# Side-chain changes in a nanobody designed against a DUF1330 protein

The target was a DUF1330 domain-containing protein from Bacteroidota, and the sequence used may represent just one domain of it. The binder was a nanobody (VHH) of 121 residues. Nothing was tested at the bench, so all structures and effects on binding described here are computed predictions.

Target sequence: MAITLMVSIKVEDFAKWKAAFDAAASMREKMGIKILGIFQEVVDERSVSLISEYPSLEVAKAILASPEWEAAQQKAGVIGGFQVTYFNKVQ

Starting nanobody: QVQLVESGGRLVQTGGSLRLSCAASGDTSDIFAMGWFRQAPGKEREFVAAIILDFSATYYADSVAGRFTISRDNAKNTVALQMNSLKPEDTAIYYCAASPRVNLEDADSYWGQGTQVTVSS

A model of the two together, with the target as the first chain:
């Protein structure tokens, strides 16, 4: 069953992060990840939140726990604030 | 264009261990995930374990978590399922699956012929 994630991060540079994010589109497609929205905090453009849909809770937890995923975040310039919340979609 | 060959299924006693192997051959460049499913007589096929190859990320059905481990061999699209603490309810035909996407039950997925595992009391 598909699961919704909200991920909040701090990035060192938004343009650098966004370029890396866009370059990973093919990988997200293989993973079955759908991006529902990307948001910047109104004052601090380096505070970024994403809402996405993953194919299942199990897949999401496995990907986010992998060293390869963590390395990709560091390479994209994620420097902190990493918060992940898993949601059931109600409406 | 991808062929999967399972091996290792046999009769073992309750509490025993068994290692299954699945080798992928052919045009394997697009394989993103591999995994194992099983089907017992009179039951629907059920998910057992999967690995997302590029990430070495693994996940398991609740019924086998802590007892089974999926892994891949070094340089090749070969995966193994180490099965420990086997129970009679683990008796089934075990199928290897491979997919160009994370969904192993996709229309584009490849399946092996299956290998029989029988766990006696």
């Amino acid at each position: 069953m598909a699961i919704t994630l909200m991920v909040s991060i701090k990035v060192e540079d938004f343009a650098k992060w966004k370029a890396a994010f866009d370059a990973a589109a093919s990988m997200r497609e293989k993973m079955g990840i759908k991006i529902l929205g990307i948001f910047q905090e109104v004052v601090d453009e380096r505070s970024v939140s994403l809402i996405s849909e993953y194919p299942s809770l199990e897949v999401a937890k496995a990907i986010l726990a992998s060293p390869e995923w963590e390395a990709a975040q560091q390479k994209a310039g994620v420097i902190g604030g990493f918060q992940v919340t898993y949601f059931n979609k109600v409406q | 264009q991808v062929q999967l060959v399972e091996s290792g299924g046999r009769l073992v006693q309750t509490g025993g261990s068994l290692r299954l192997s699945c080798a992928a051959s052919g045009d394997t460049s697009d394989i993103f995930a591999m995994g194992w499913f099983r089907q017992a007589p009179g039951k629907e096929r059920e998910f057992v374990a999967a690995i997302i190859l590029d990430f070495s990320a693994t996940y398991y059905a609740d019924s086998v978590a802590g007892r089974f481990t999926i892994s891949r061999d070094n340089a090749k699209n070969t995966v193994a399922l180490q099965m420990n603490s086997l129970k009679p309810e683990d008796t089934a035909i075990y199928y290897c699956a491979a997919s160009p996407r994370v969904n192993l039950e996709d229309a584009d997925s490849y399946w092996g012929q299956g290998t029989q595992v029988t766990v006696s009391s």

The site was mostly helical. Target residues M27, M31, V59, A62, I63 and W69 offered nonpolar surface, accompanied by the charged K30, E58 and E68 and by S66 in a loop. Numbering runs sequentially along each chain and follows no antibody scheme.

In the starting model, the nanobody approached with F32 from CDR1, with I52, F55, A57 and Y59 from CDR2, and with R101 and V102 from CDR3. Each mutant was made from, and compared with, the best design up to that point, called the parent.

## 1. D54I

D54I, in CDR2, was predicted to be tolerated, scoring about level with the parent. The original aspartate only grazed target M27 and E68. Isoleucine packed against M27, a natural partner for a nonpolar side chain, while the neighboring binder residue F55 lost touch with target S66. The new packing brought no net gain, and the starting design remained the parent.

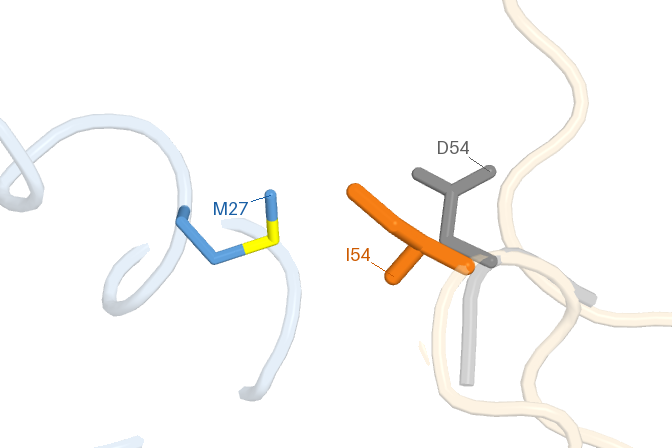
Close-up of D54I beside target M27, with the old side chain in gray, the new one in orange and the target in blue. The close-ups each come from a single predicted structure, whose polar contacts are dashed; the text counts only contacts that most of the models share.

## 2. V102M

The calculation strongly disfavored V102M, in CDR3. Valine had packed against target M31 and V59, while its backbone formed a hydrogen bond with the backbone of target K30. With methionine, the model could not place the nanobody reliably. A backbone pairing holds two chains close together, so there may have been too little room for a longer side chain. Valine was kept.

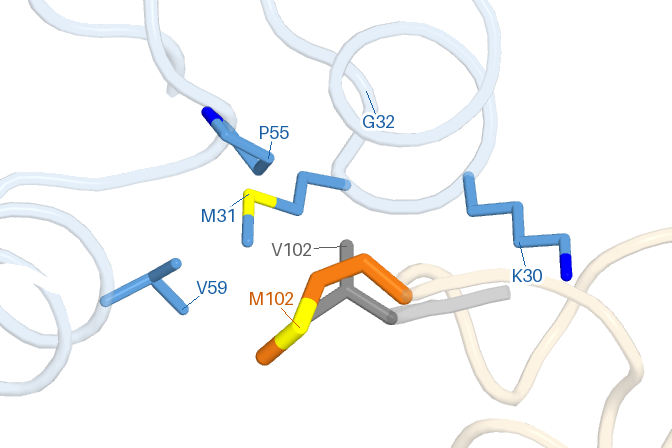
V102M shown with target K30, M31, G32, P55 and V59.

## 3. F55K

F55K, in CDR2, was predicted to be severely damaging. The phenylalanine had lain against target M27, M31, I63, S66, E68 and W69, and the lysine mutant yielded no trustworthy binding pose. Lysine would have put a charge into largely nonpolar surroundings, and the nearby target E68 apparently could not make up for the cost of removing it from water. The change was dropped.

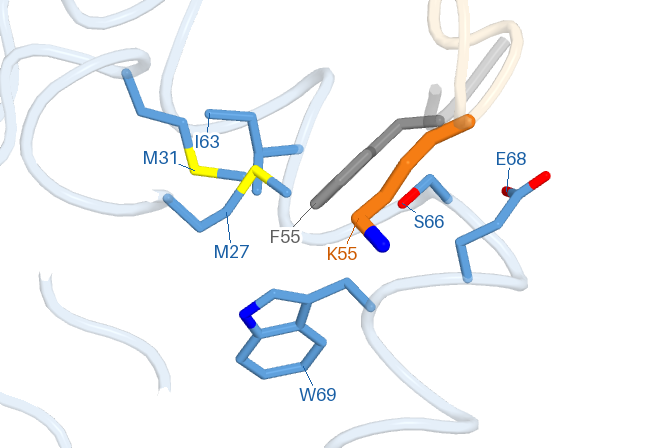
F55K overlaid on the parent's pose, among target M27, M31, I63, S66, E68 and W69.

## 4. Y59F

Y59F, also in CDR2, gave a poorer predicted binder. Tyrosine had rested on target E58 and V59, but without its hydroxyl the position of the nanobody became uncertain. A ring bearing a polar group may suit this spot, where an acidic residue adjoins a nonpolar one. However, the hydroxyl had shown no hydrogen bond to the target, so that reading was tentative. The parent kept its tyrosine.

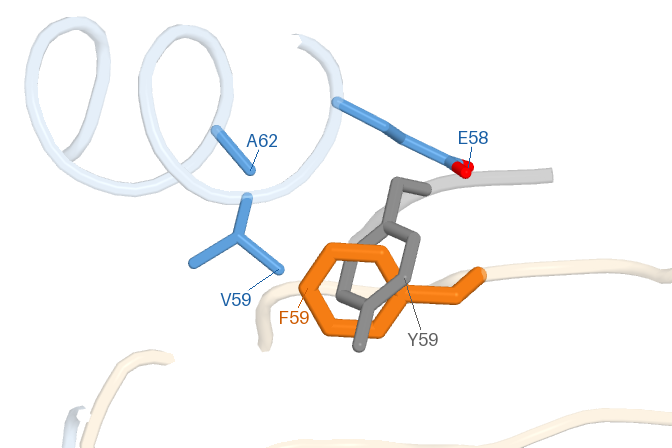
Y59F next to target E58, V59 and A62.

## 5. P100K

The CDR3 change P100K was computed to be roughly neutral. Proline had made only glancing contact with target K30, and the same was true of lysine. Neither the added positive charge nor the loss of proline's rigidity had an evident effect, which suggested a position at the margin of the interface. Lysine was not adopted.

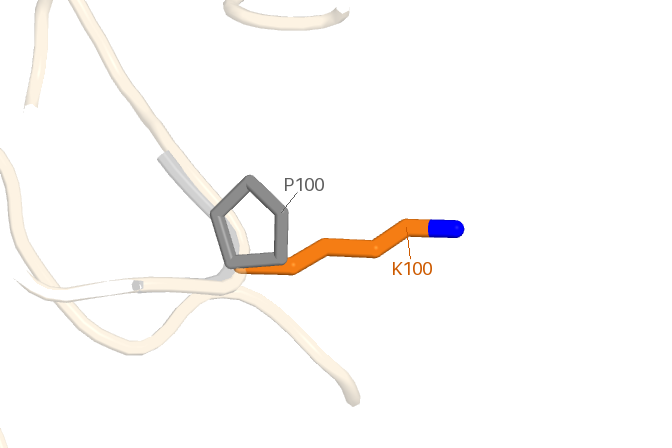
P100K, with no target residue near enough to be drawn.

## 6. V102F

V102F was predicted to destabilize the complex. Valine's packing on target M31 and V59 and its backbone bond to target K30 gave way to a model with no dependable pose. Phenylalanine is as hydrophobic as this surface could require, so its bulk was the likelier problem, in line with the methionine result. Valine again stayed.

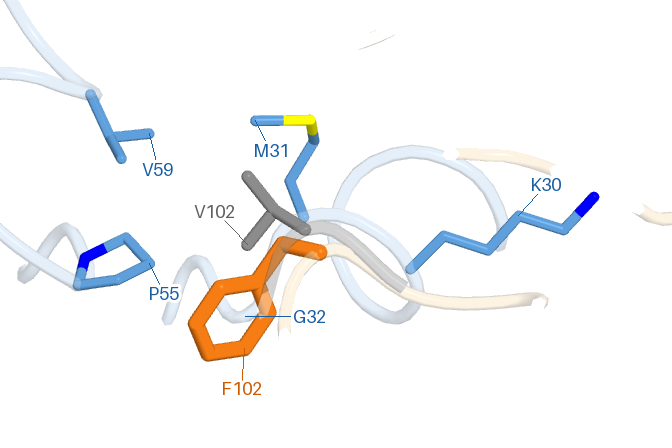
V102F in the vicinity of target K30, M31, G32, P55 and V59.

## 7. P100E

The calculation neither favored nor disfavored P100E to any clear degree. Like proline, glutamate merely brushed target K30, and it formed no salt bridge with it. Elsewhere, binder F55 lost its contact with target S66. With opposite charges giving the same result, position 100 seemed to contribute little to recognition, and the parent was unchanged.

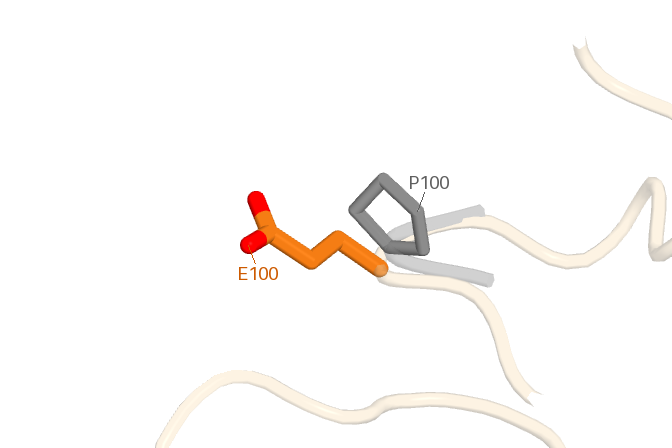
Close-up of P100E, where the target lies too far away to appear.

## 8. V102L

V102L was computed to be unfavorable. Leucine preserved the backbone hydrogen bond to target K30 and the packing on target M31 and V59, so the contacts alone did not explain the decline. Still, methionine, phenylalanine and leucine all reach farther than valine, and none shares its branch at the beta carbon. The position probably called for that compact shape, and valine was retained.

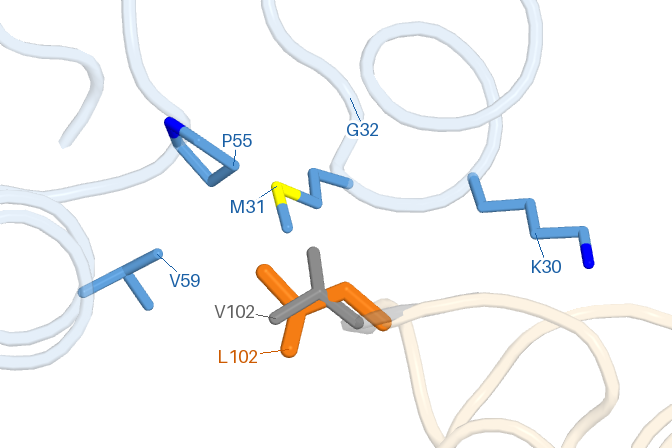
V102L drawn alongside target K30, M31, G32, P55 and V59.

## 9. F32I

In CDR1, F32I was disfavored by the calculation. Phenylalanine had spanned target M27, K30 and M31, whereas isoleucine reached only K30. Binder I52 picked up packing on target M31 and V59, but other contacts disappeared: binder F55 left target S66, binder R101 left target K30, and binder V102 lost its backbone bond to K30.

Methionine side chains pack well against aromatic faces. The ring may therefore have both covered the target's methionines and set the nanobody at an angle that let CDR3 engage. Isoleucine was discarded.

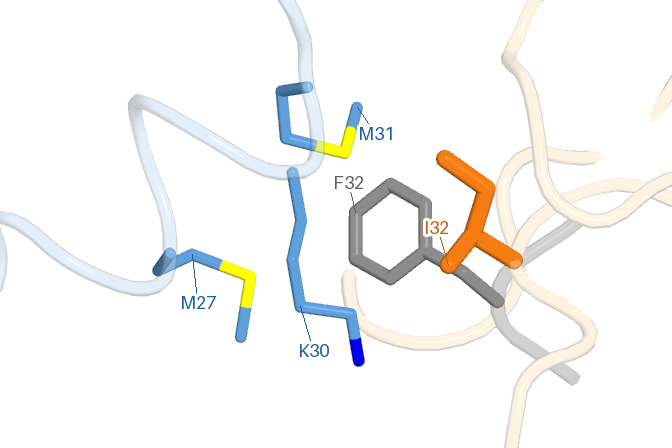
F32I facing target M27, K30 and M31.

## 10. F32Y

F32Y produced a far poorer predicted binder. Phenylalanine had fitted against target M27, K30 and M31, yet adding a hydroxyl left the model without a convincing arrangement of the complex. The ring tip may have had no room for the extra atom, or no partner for a polar group. Aromatic character alone was not enough, and phenylalanine stayed.

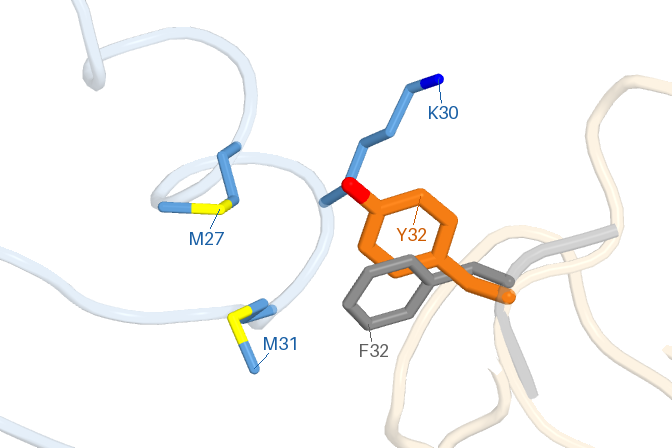
F32Y with target residues M27, K30 and M31.

## 11. D54E

D54E was predicted to be advantageous. Where aspartate had only skimmed target M27 and E68, glutamate packed on M27, and binder F55 lost its contact with target S66. Isoleucine had produced the same pattern without a benefit, so these contacts did not account for the gain. Possibly glutamate's extra methylene reached the methionine while its charged end stayed in water. This mutant became the parent.

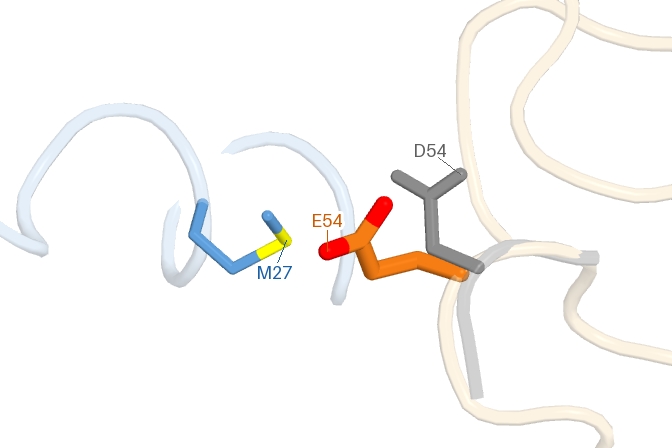
D54E adjacent to target M27.

## 12. T58A

On the parent carrying E54, the CDR2 change T58A was predicted to be tolerated, with no real gain or loss. Threonine and alanine each came only marginally into contact with target A62. Threonine's hydroxyl and methyl groups thus appeared to do little for the interface. The change was not carried forward.

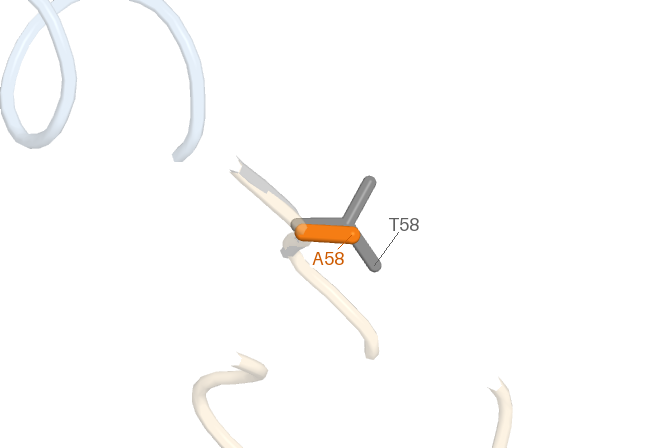
T58A, with no target residue within drawing range.

## 13. F55L

F55L was predicted to stabilize the complex. In the parent, phenylalanine packed on target M27, M31, I63, E68 and W69. Leucine packed on M31 and I63, and a hydrogen bond involving backbone now linked this position to target S66.

The smaller side chain may have let the loop settle close enough to form that bond while keeping the contact nonpolar, as lysine could not. A better fit seemed to matter more than broader coverage. L55 joined E54 in the new parent.

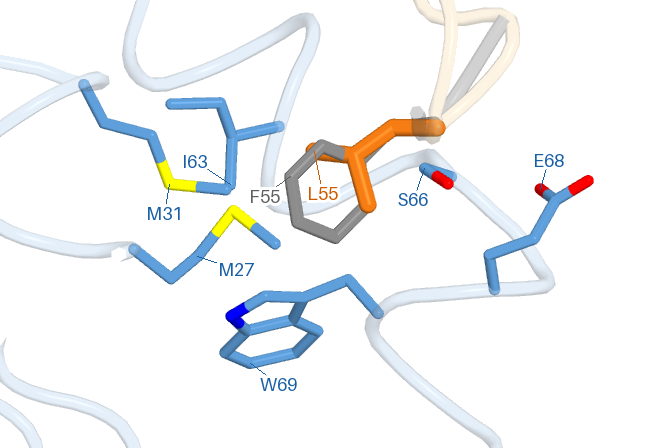
F55L surrounded by target M27, M31, I63, S66, E68 and W69.

## 14. F32Y

Repeated on the parent with E54 and L55, F32Y was computed to be highly unfavorable. Phenylalanine still lay across target M27, K30 and M31, and the tyrosine mutant again could not be positioned with confidence. The CDR2 changes had not made the hydroxyl acceptable, which pointed to a local constraint at position 32. The parent stood.

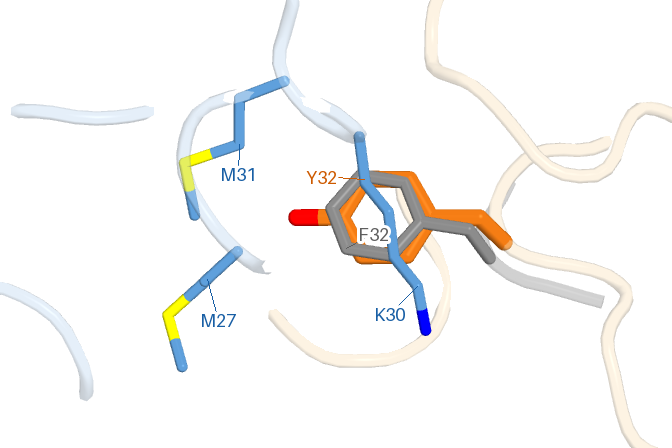
F32Y in the later parent, shown with target M27, K30 and M31.

## 15. Y59W

The calculation favored Y59W. Tyrosine in this parent touched target E58, V59 and A62, and tryptophan touched the same residues, so no new partner explained the improvement. The larger indole may have covered that helical surface more fully. It also has a polar NH, which would fit with the poorer showing of the smaller, wholly nonpolar phenylalanine. W59 was carried forward with E54 and L55.

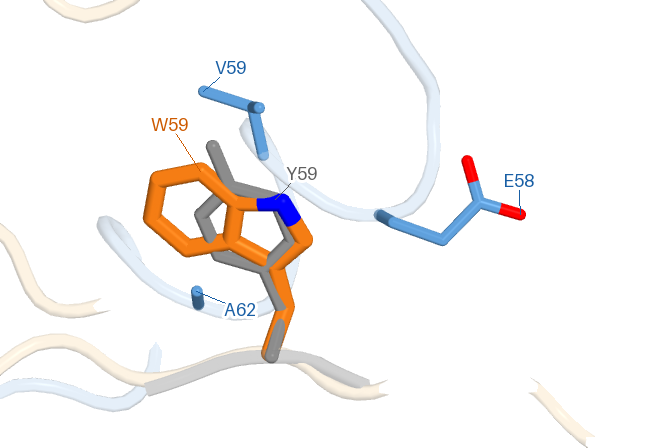
Y59W against target E58, V59 and A62.

## 16. F32E

F32E was predicted to be very damaging. Glutamate kept a packing contact with target K30 but gave up phenylalanine's contacts with target M27 and M31. Although its charge complemented the lysine, no salt bridge appeared. As with isoleucine, leaving the methionines uncovered probably carried a cost, and a carboxylate beside them may have added to it. Phenylalanine was retained.

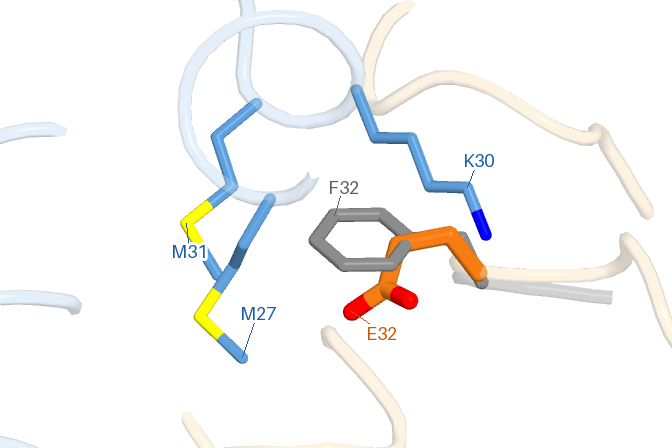
F32E near target M27, K30 and M31.

## 17. I52P

I52P, in CDR2, was predicted to destabilize the complex greatly. Isoleucine had packed on target I63, while proline made no consistent contact with the target. Binder L55 lost its packing on target I63 and W69 and its hydrogen bond to target S66. Binder S56 instead packed on target P67 and hydrogen-bonded to target E68.

Proline restricts the backbone and lacks an amide hydrogen, so it probably reshaped the loop. The new polar contacts did not appear to compensate for the lost nonpolar core, and the change was rejected.

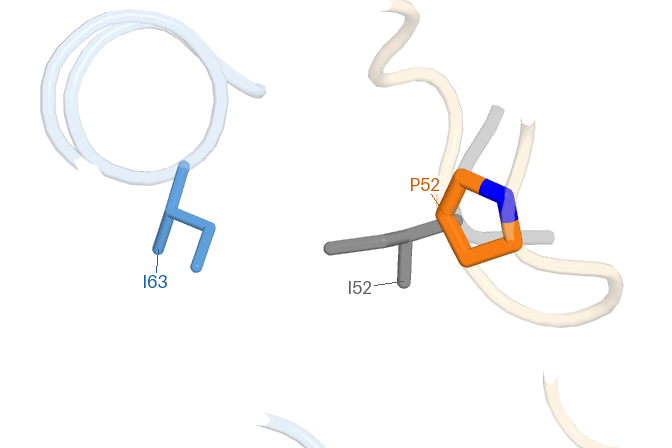
I52P and target I63.

## The resulting design

The best design was D54E+F55L+Y59W, with all of its changes in CDR2. It was a far better predicted binder than the starting nanobody, and its interface was modelled with confidence. In that model, binder L55 contacted target M27, E68 and W69 as well as M31 and I63, and it kept the hydrogen bond to S66.

Final nanobody: QVQLVESGGRLVQTGGSLRLSCAASGDTSDIFAMGWFRQAPGKEREFVAAIILELSATWYADSVAGRFTISRDNAKNTVALQMNSLKPEDTAIYYCAASPRVNLEDADSYWGQGTQVTVSS

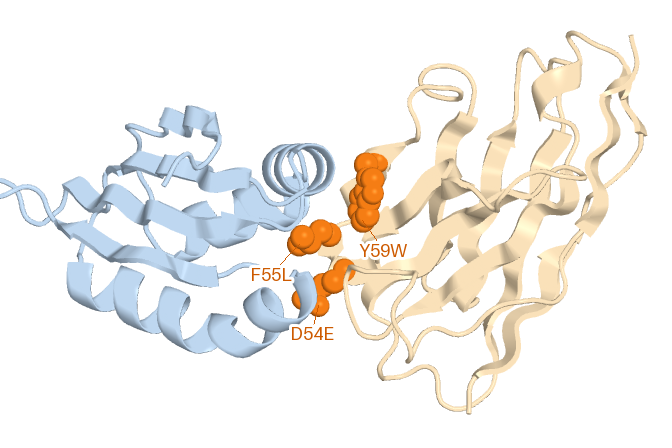
The whole final complex, with the target in pale blue, the binder in pale orange and the side chains that differ from the start as orange spheres.

## What the predictions favored for this target

The predictions favored closely fitted nonpolar side chains over the target's M27, M31, V59 and I63. On the binder, that meant phenylalanine at position 32 to span the methionines, isoleucine at 52 against I63, and leucine at 55 between M31 and I63. Compact valine was preferred at 102, where the backbone paired with target K30.

Around that core, the calculation preferred glutamate at binder position 54, beside target M27, and tryptophan at 59, along target E58, V59 and A62. Binder A57 and R101 also made contact but were never varied. Positions 58 and 100 accepted the changes tried and offered no gain.

The changes to avoid, by these predictions, were a charge like those tried at 32 and 55, an added hydroxyl or a lost ring at 32, a longer side chain at 102, phenylalanine at 59 and proline at 52.